Engineer: The target is L-fucose mutarotase: MPLKGVPAILTPQLLSVLASMGHADELLIADANFPASSQGVPTVLHMPGSSATELLEAILKLFPLDSFEATQATIMKQVHSDEDAPIVKEFQGILDNSYQTSDGATVHAGLERLERFAFYKRSKTVYAIISSGETRLYGNIIIKKGVIDGAGKTVIV

The starting binder is: SERAAYEAVKKSFQDQFNAVLAKAKAAKTYEDKAAYLAELRKIQRKFKEDLANFSPGFYVEGRAVKNAYGKIFEDQALELVELKKQ

This is the structural model for those sequences.
């Protein structure tokens, strides 16, 4: 049931989650291999028909990134490499496209990089997990909810 | 008890948050208020991390507390936006 200005991929259940999240709450968009149901997080939504990048792009049309943190999102480091997994460049581009100052200048979103077990520990504290159909390795991203001002724009400090 | 431990963590969070909140409300410059709001955000993060150590019932109870304080933070962030316009 599409709404004007709202990507159709955003189901009623996901919209409810996004709207219910408060400032400082985090959302994990997890790849198909991530053990989403075993983290102890009360809310897990299964969306196997969508990639993590499709979900991220759609969510960020509504979701304000948290400018009160040095990093706006968190990704998982590769176990055996100091390089970012290939999908991270796509995540970065999507984040930057949605993250702008009030005067419209593009702001480069900060990425926190966590070792795999530290990422699992962080994931236990998120508000909700979206288990996606993303099959690319290390296709997991946590985003931090910020504040929307009276004009409906993301507060950038 | 787990209840006693949870109440202590909650109390510590509330006390720390309220102390910094008072400074944020009293701040006269954009820069000072922004710095205090950054401190508040760190206090929120620590409370969220501490809640992960509790059973699901306490985690859910603590999340409601965190969200209530998140709304207080949002009000201060909106005031910060207004300060920038001056």
């Amino acid at each position: 049931m599409p709404l004007k200005g709202v990507p159709a991929i955003l189901t009623p259940q996901l919209l409810s989650v996004l709207a219910s999240m408060g400032h400082a709450d985090e959302l994990l968009i997890a790849d198909a291999n991530f053990p989403a149901s075993s983290q102890g997080v009360p809310t897990v939504l299964h969306m196997p028909g969508s990639s993590a990048t499709e979900l991220l792009e759609a969510i960020l049309k509504l979701f304000p990134l948290d400018s009160f943190e040095a990093t706006q999102a968190t990704i998982m480091k590769q176990v055996h490499s100091d390089e970012d997994a290939p999908i991270v460049k796509e995540f970065q581009g999507i984040l930057d496209n949605s993250y702008q100052t009030s005067d419209g200048a593009t702001v480069h979103a900060g990425l926190e990089r966590l070792e795999r077990f530290a990422f699992y520990k962080r994931s236990k504290t998120v508000y909700a997990i979206i288990s996606s159909g993303e099959t690319r390795l290390y296709g997991n991203i946590i985003i931090k909810k910020g504040v929307i001002d009276g004009a409906g724009k993301t507060v950038i400090v | 008890s787990e209840r006693a431990a949870y109440e202590a963590v909650k109390k510590s969070f509330q006390d720390q948050f309220n102390a910094v909140l008072a400074k944020a409300k009293a701040a006269k410059t954009y820069e000072d208020k922004a710095a205090y709001l950054a401190e508040l955000r760190k206090i929120q993060r620590k409370f969220k991390e501490d809640l992960a150590n509790f059973s699901p019932g306490f985690y859910v109870e603590g999340r409601a507390v965190k969200n209530a304080y998140g709304k207080i933070f949002e009000d201060q962030a909106l005031e910060l936006v207004e300060l920038k316009k001056q």

Analyst: All structures and outcomes here are computed, not measured by experiment.

Engineer: Say we put L78F into the binder. Gain, loss, or no real change?

Analyst: A predicted loss. Binder L78, on helix 3, rests against target D149. Phenylalanine yields no reliable model of the complex, so the cause is unclear.

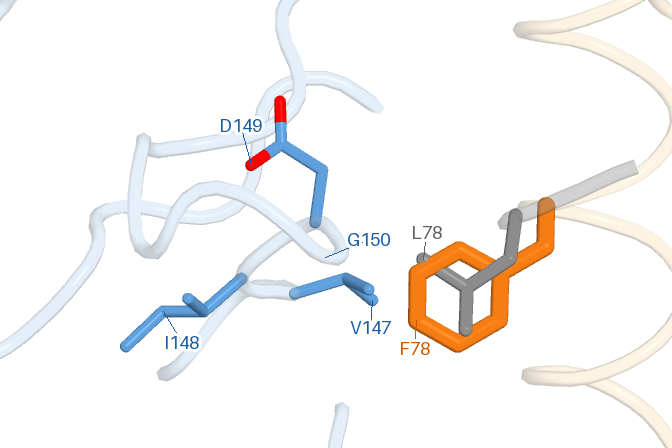
L78F near target V147 and D149, with the old side chain gray, the new one orange and target residues blue. Only one of the repeated predictions is pictured each time, with dashes for its possible hydrogen bonds; a bond that most other predictions lack is treated as absent in the text.

Engineer: What would you anticipate from N67Q?

Analyst: Essentially no change in predicted binding. On helix 3, the longer amide reaches target D25 and the S20 backbone, but these hydrogen bonds bring no clear benefit.

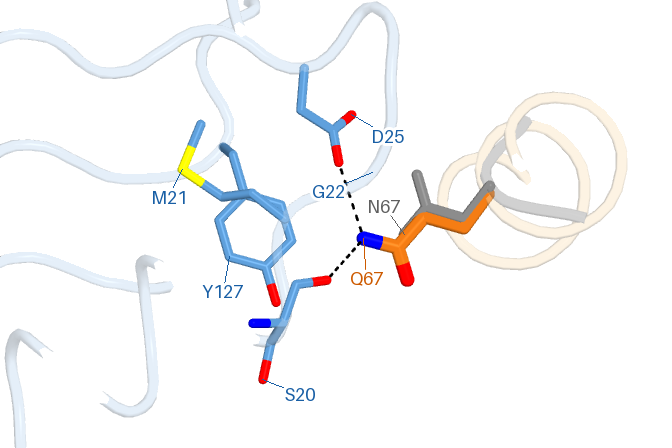
N67Q beside target S20, D25 and Y127.

Engineer: Does Y59N impair binding?

Analyst: No, predicted binding is intact. This helix 3 tyrosine's contacts with target P42 and the V126 backbone disappear, so they seem dispensable.

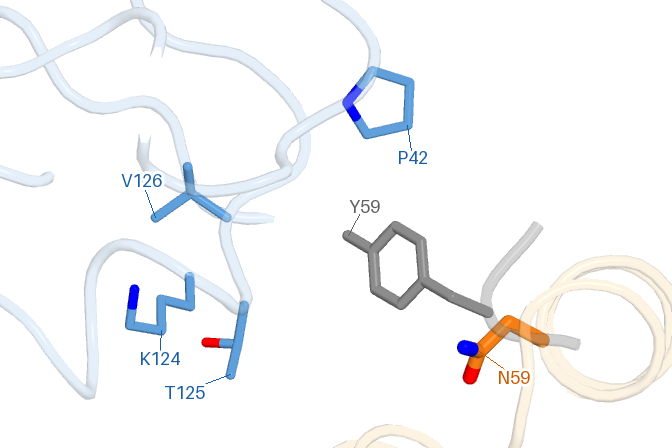
Y59N beside target P42 and V126.

Engineer: Suppose N67R+L80F were introduced. What happens?

Analyst: Binding is predicted to weaken. On helix 3, N67 only grazes the target, while L80 leans on target F68. The variant cannot be placed reliably, and neither change can be singled out.

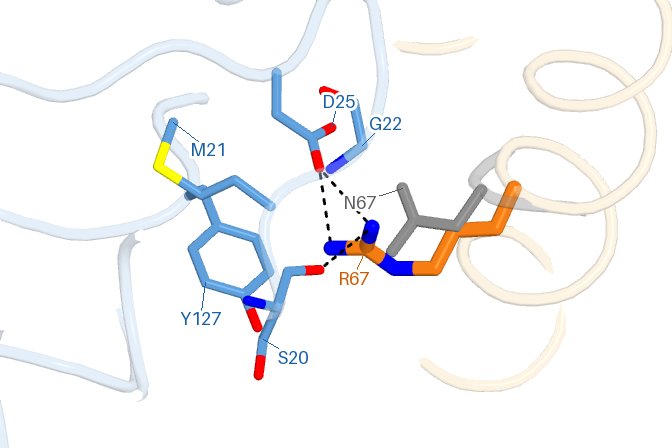
N67R near target S20, D25 and Y127.

Engineer: Would A38K+K66H strengthen the grip?

Analyst: Yes, greatly, in the prediction. On helix 2, K38 reaches target F68, where alanine had no steady contact. On helix 3, H66 trades a salt bridge to target D25 for a hydrogen bond and lies against target A24. Either change could be responsible, and both enter the best design so far.

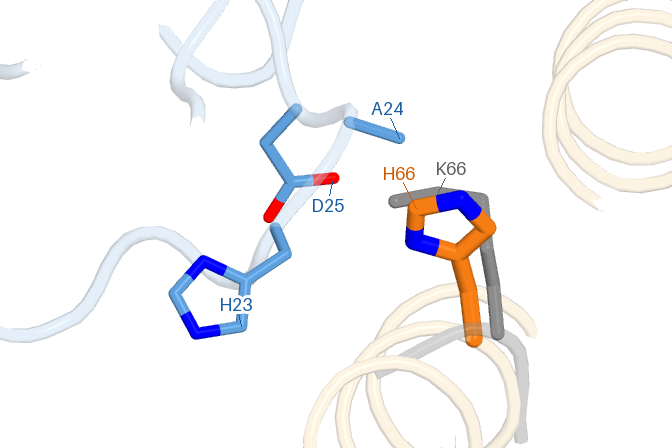
K66H beside target H23, A24 and D25.

Engineer: Say we add R41A+E49D. Gain, loss, or neither?

Analyst: A large predicted loss. On helix 2, R41 contacts target H23, A24, F68 and E69 and forms a salt bridge with D66, while binder E49 skims target T125. No dependable structure emerges to explain the result.

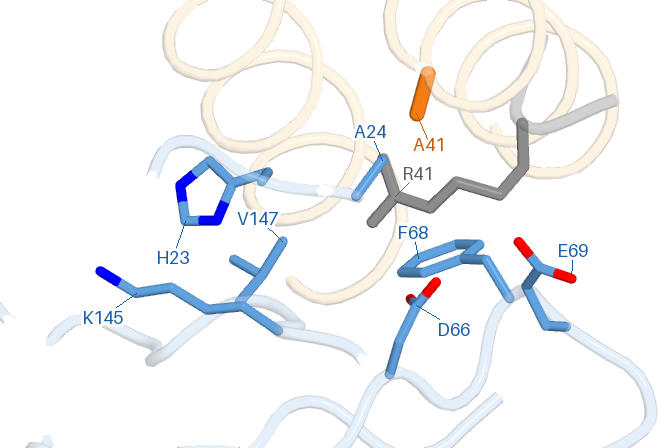
R41A, laid onto the earlier design's pose, near target D66, F68 and E69.

Engineer: What would you expect from R41A alone?

Analyst: A large predicted improvement, and it carries forward. Alanine keeps only the contact with target F68, while binder Q44 gains hydrogen bonds to target H23. Arginine may have crowded this patch despite its salt bridge. This also implicates E49D in the preceding loss, at least alongside A41.

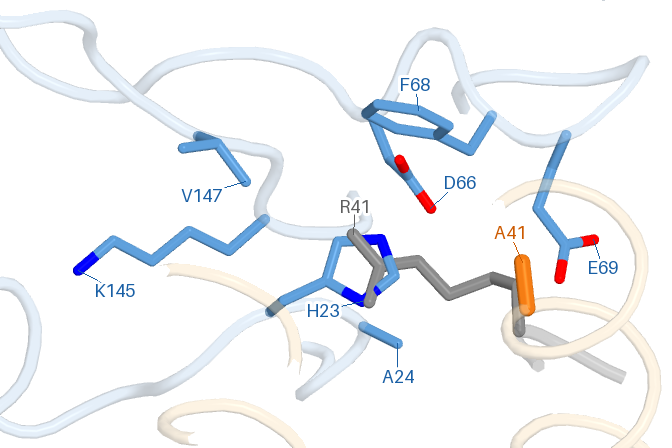
R41A beside target H23, D66 and F68.

Engineer: Does K48I+A52Y impair binding?

Analyst: Yes, predicted binding falls sharply. On helix 2, isoleucine cannot keep lysine's salt bridge to target E26. Y52 meets target K124, T125 and V126, where alanine touched K121, and binder R45 loses its salt bridge to target E69. The lost charge pairs may outweigh the new packing.

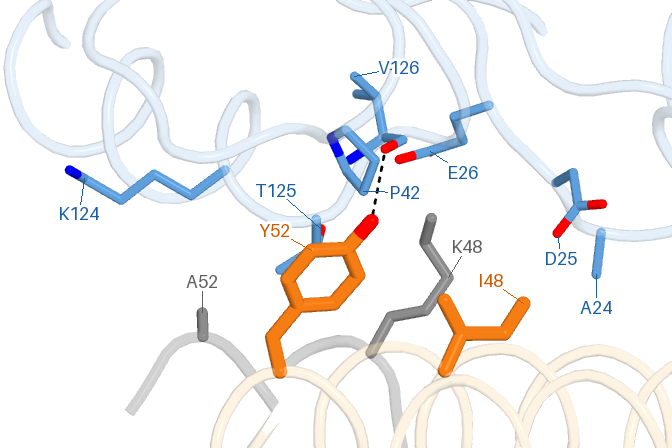
K48I+A52Y near target E26, K124, T125 and V126.

Engineer: Suppose we introduce R45A+F73Y. What follows?

Analyst: Binding is expected to weaken greatly. Alanine on helix 2 removes the charge paired with target E69. Tyrosine adds a hydroxyl to a helix 3 ring nestled against target H23, F68 and V147. Either could hurt, but there is no trustworthy structure to consult.

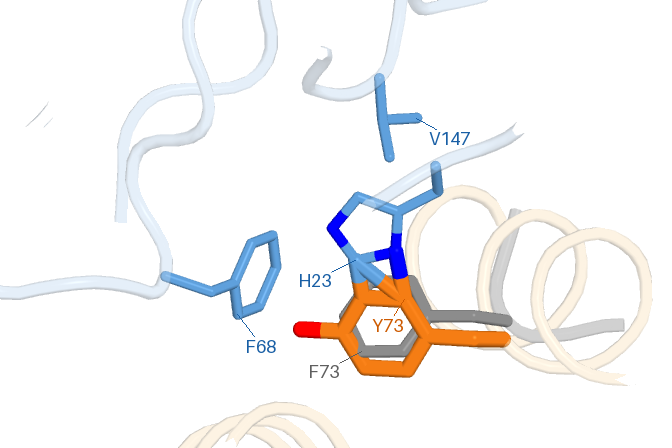
F73Y beside target H23, F68 and V147.

Engineer: Would E74R+L80V tighten the grip?

Analyst: No, the predicted grip is far weaker. On helix 3, reversing E74's charge removes its hydrogen bond to the target H23 backbone, and the shorter V80 no longer reaches target F68. Both losses plausibly matter.

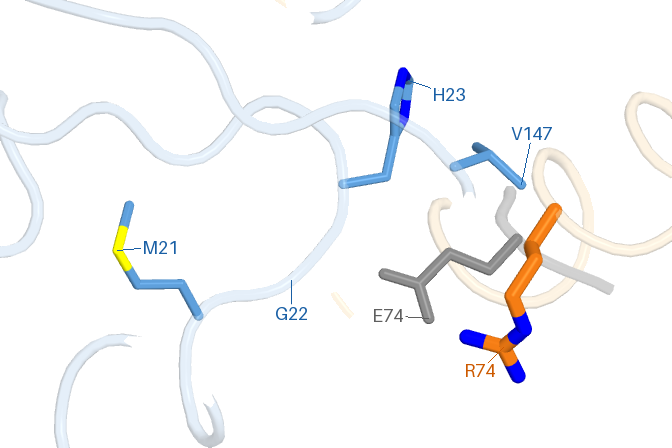
E74R near target H23 and V147.

Engineer: Say we make Y59R. Gain, loss, or no real change?

Analyst: A predicted gain, so it joins the best design so far. Arginine keeps tyrosine's packing against target K124 and adds hydrogen bonds to the Q39 and K124 backbones. Its long reach and several donors probably suit those carbonyls.

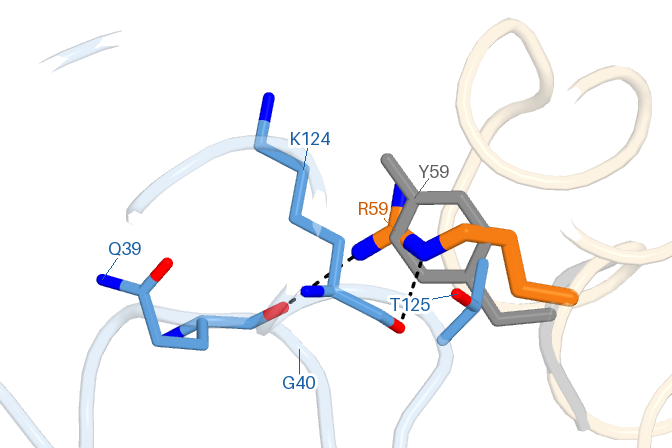
Y59R beside target Q39 and K124.

Engineer: If you tried P56L+F73Y, what would you anticipate?

Analyst: A predicted decline. On helix 3, L56 settles against target G40. Binder Y73 hydrogen-bonds to target H23 but gives up F68 and V147, perhaps a poor trade, though replacing proline could also contribute.

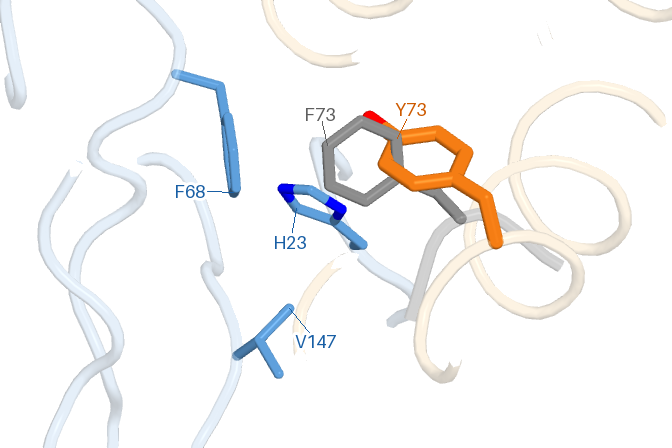
F73Y near target H23, F68 and V147.

Engineer: Does R59W+N67R impair binding?

Analyst: Yes, severely, by the prediction. Tryptophan lies against target G40 and K124 without arginine's backbone hydrogen bonds. In the best design so far, binder N67 bonds to target S20 and D25, which R67 merely brushes. Both bulkier residues thus sacrifice polar contacts, a likely cost.

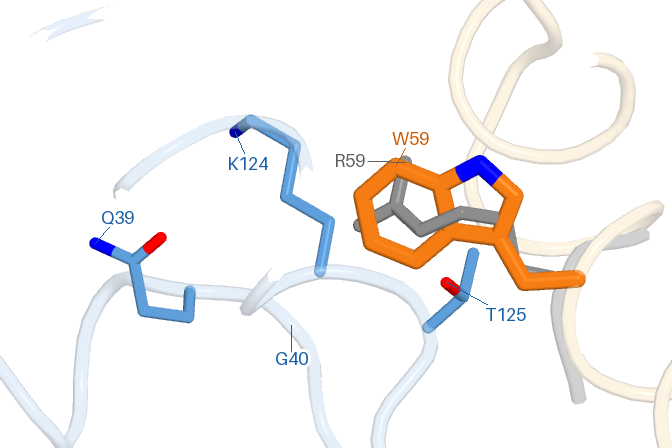
R59W beside target Q39, G40 and K124.

Engineer: Suppose L51I+F73L went in. What happens?

Analyst: Predicted binding drops steeply. I51, on helix 2, gains packing with target T125, but binder L73 loses target F68 and V147, and binder Q44 loses its hold on target H23 and A24. Leucine may be too small to replace the ring, though its effect is not isolated.

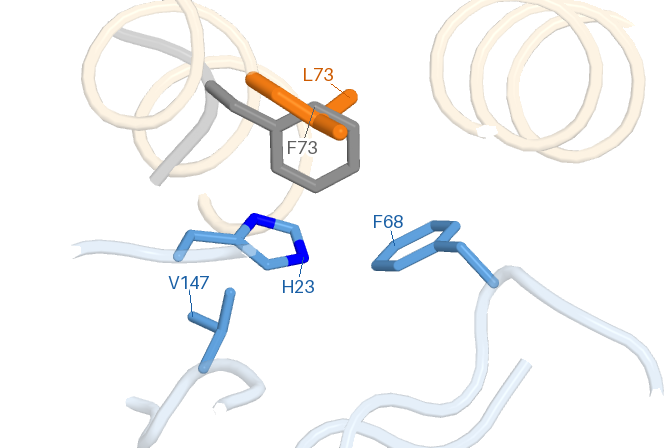
F73L beside target H23, F68 and V147.

Engineer: Would H66L strengthen binding?

Analyst: No, predicted binding stays roughly level, and H66 remains. Leucine loses the hydrogen bond to target D25 and hardly meets A24, while binder K48 gains a salt bridge to target E69. The earlier gain from A38K+K66H may therefore not require histidine itself.

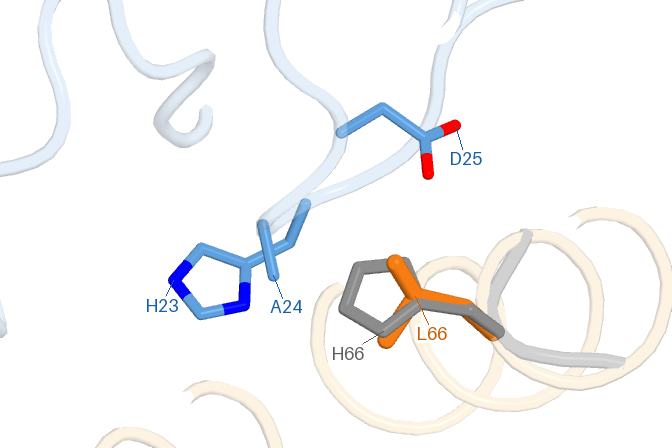
H66L near target A24 and D25.

Engineer: Say we engineer in Y30I+Q44N. Gain, loss, or neither?

Analyst: A predicted loss. Both sit on helix 2. Y30 only skims target I156 and V157, and isoleucine makes no steady contact. N44 loses glutamine's hydrogen bonds to target H23, so its shorter reach is the likelier, though unproven, cause.

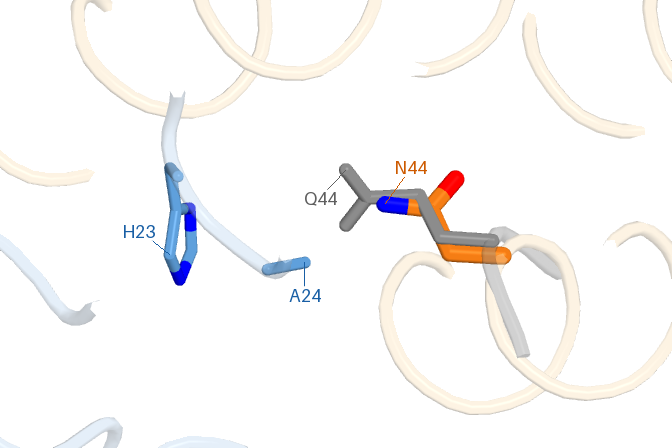
Q44N beside target H23 and A24.

Engineer: What would you expect from A41H?

Analyst: A decline in predicted binding. Histidine adds contact with target H23 and a hydrogen bond to E69, but binder K38 loses target F68, and binder Q44 and K48 lose contacts with target A24. As with arginine, bulk here seems to disturb the neighbours.

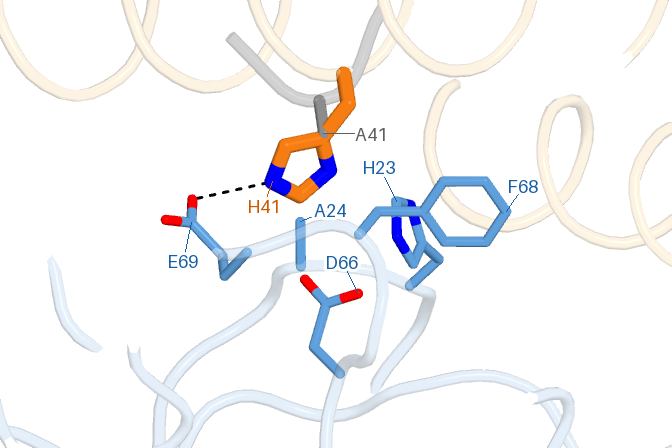
A41H beside target H23, F68 and E69.

Engineer: Does R63L impair binding?

Analyst: No, predicted binding holds about steady, and R63 stays. This helix 3 arginine bonds to the target K124 and V126 backbones and rests on Y127. Leucine instead touches target T125, which may compensate.

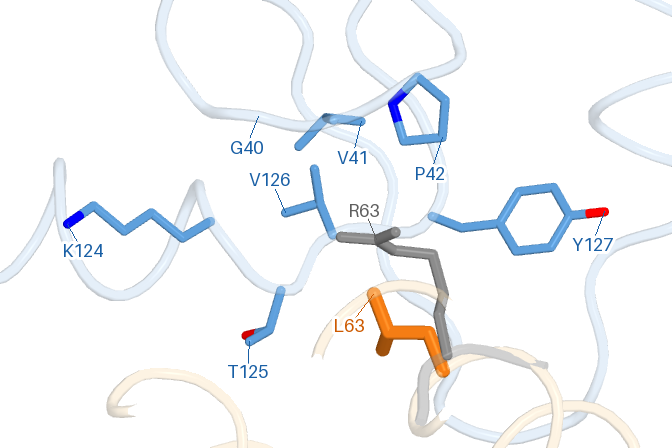
R63L near target K124, T125, V126 and Y127.

Engineer: Which design is best overall?

Analyst: The one carrying A38K+R41A+Y59R+K66H, predicted to bind far better than the start: SERAAYEAVKKSFQDQFNAVLAKAKAAKTYEDKAAYLKELAKIQRKFKEDLANFSPGFRVEGRAVHNAYGKIFEDQALELVELKKQ

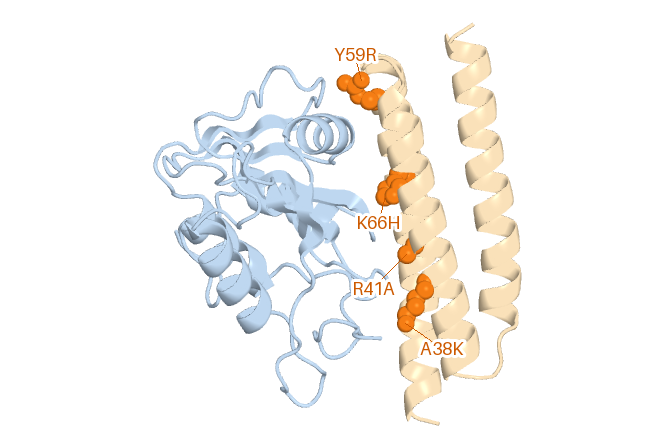
The final complex, with the target pale blue, the binder pale orange and side chains that differ from the start as orange spheres.

Engineer: What does this target want from a binder?

Analyst: The predictions favor covering target F68 and V147 with nonpolar surface, supplied by binder L37, F73, A77, L80 and probably the stem of K38. Position 41 does best small, apparently letting binder Q44 bond to target H23. Arginine suits position 59, reaching the target Q39 and K124 backbones.

They also favor keeping binder R45 and K48 opposite target E69 and E26, an amide at binder 67 near target S20 and D25, and binder E74 at the target H23 backbone. Much of that evidence comes from paired changes, as it does for binder Q44, F73 and L80. Binder positions 63 and 66 tolerate leucine. The predictions argue against bulk at 41, phenylalanine at 78, aspartate at 49 alongside A41, and probably tyrosine or leucine at 73.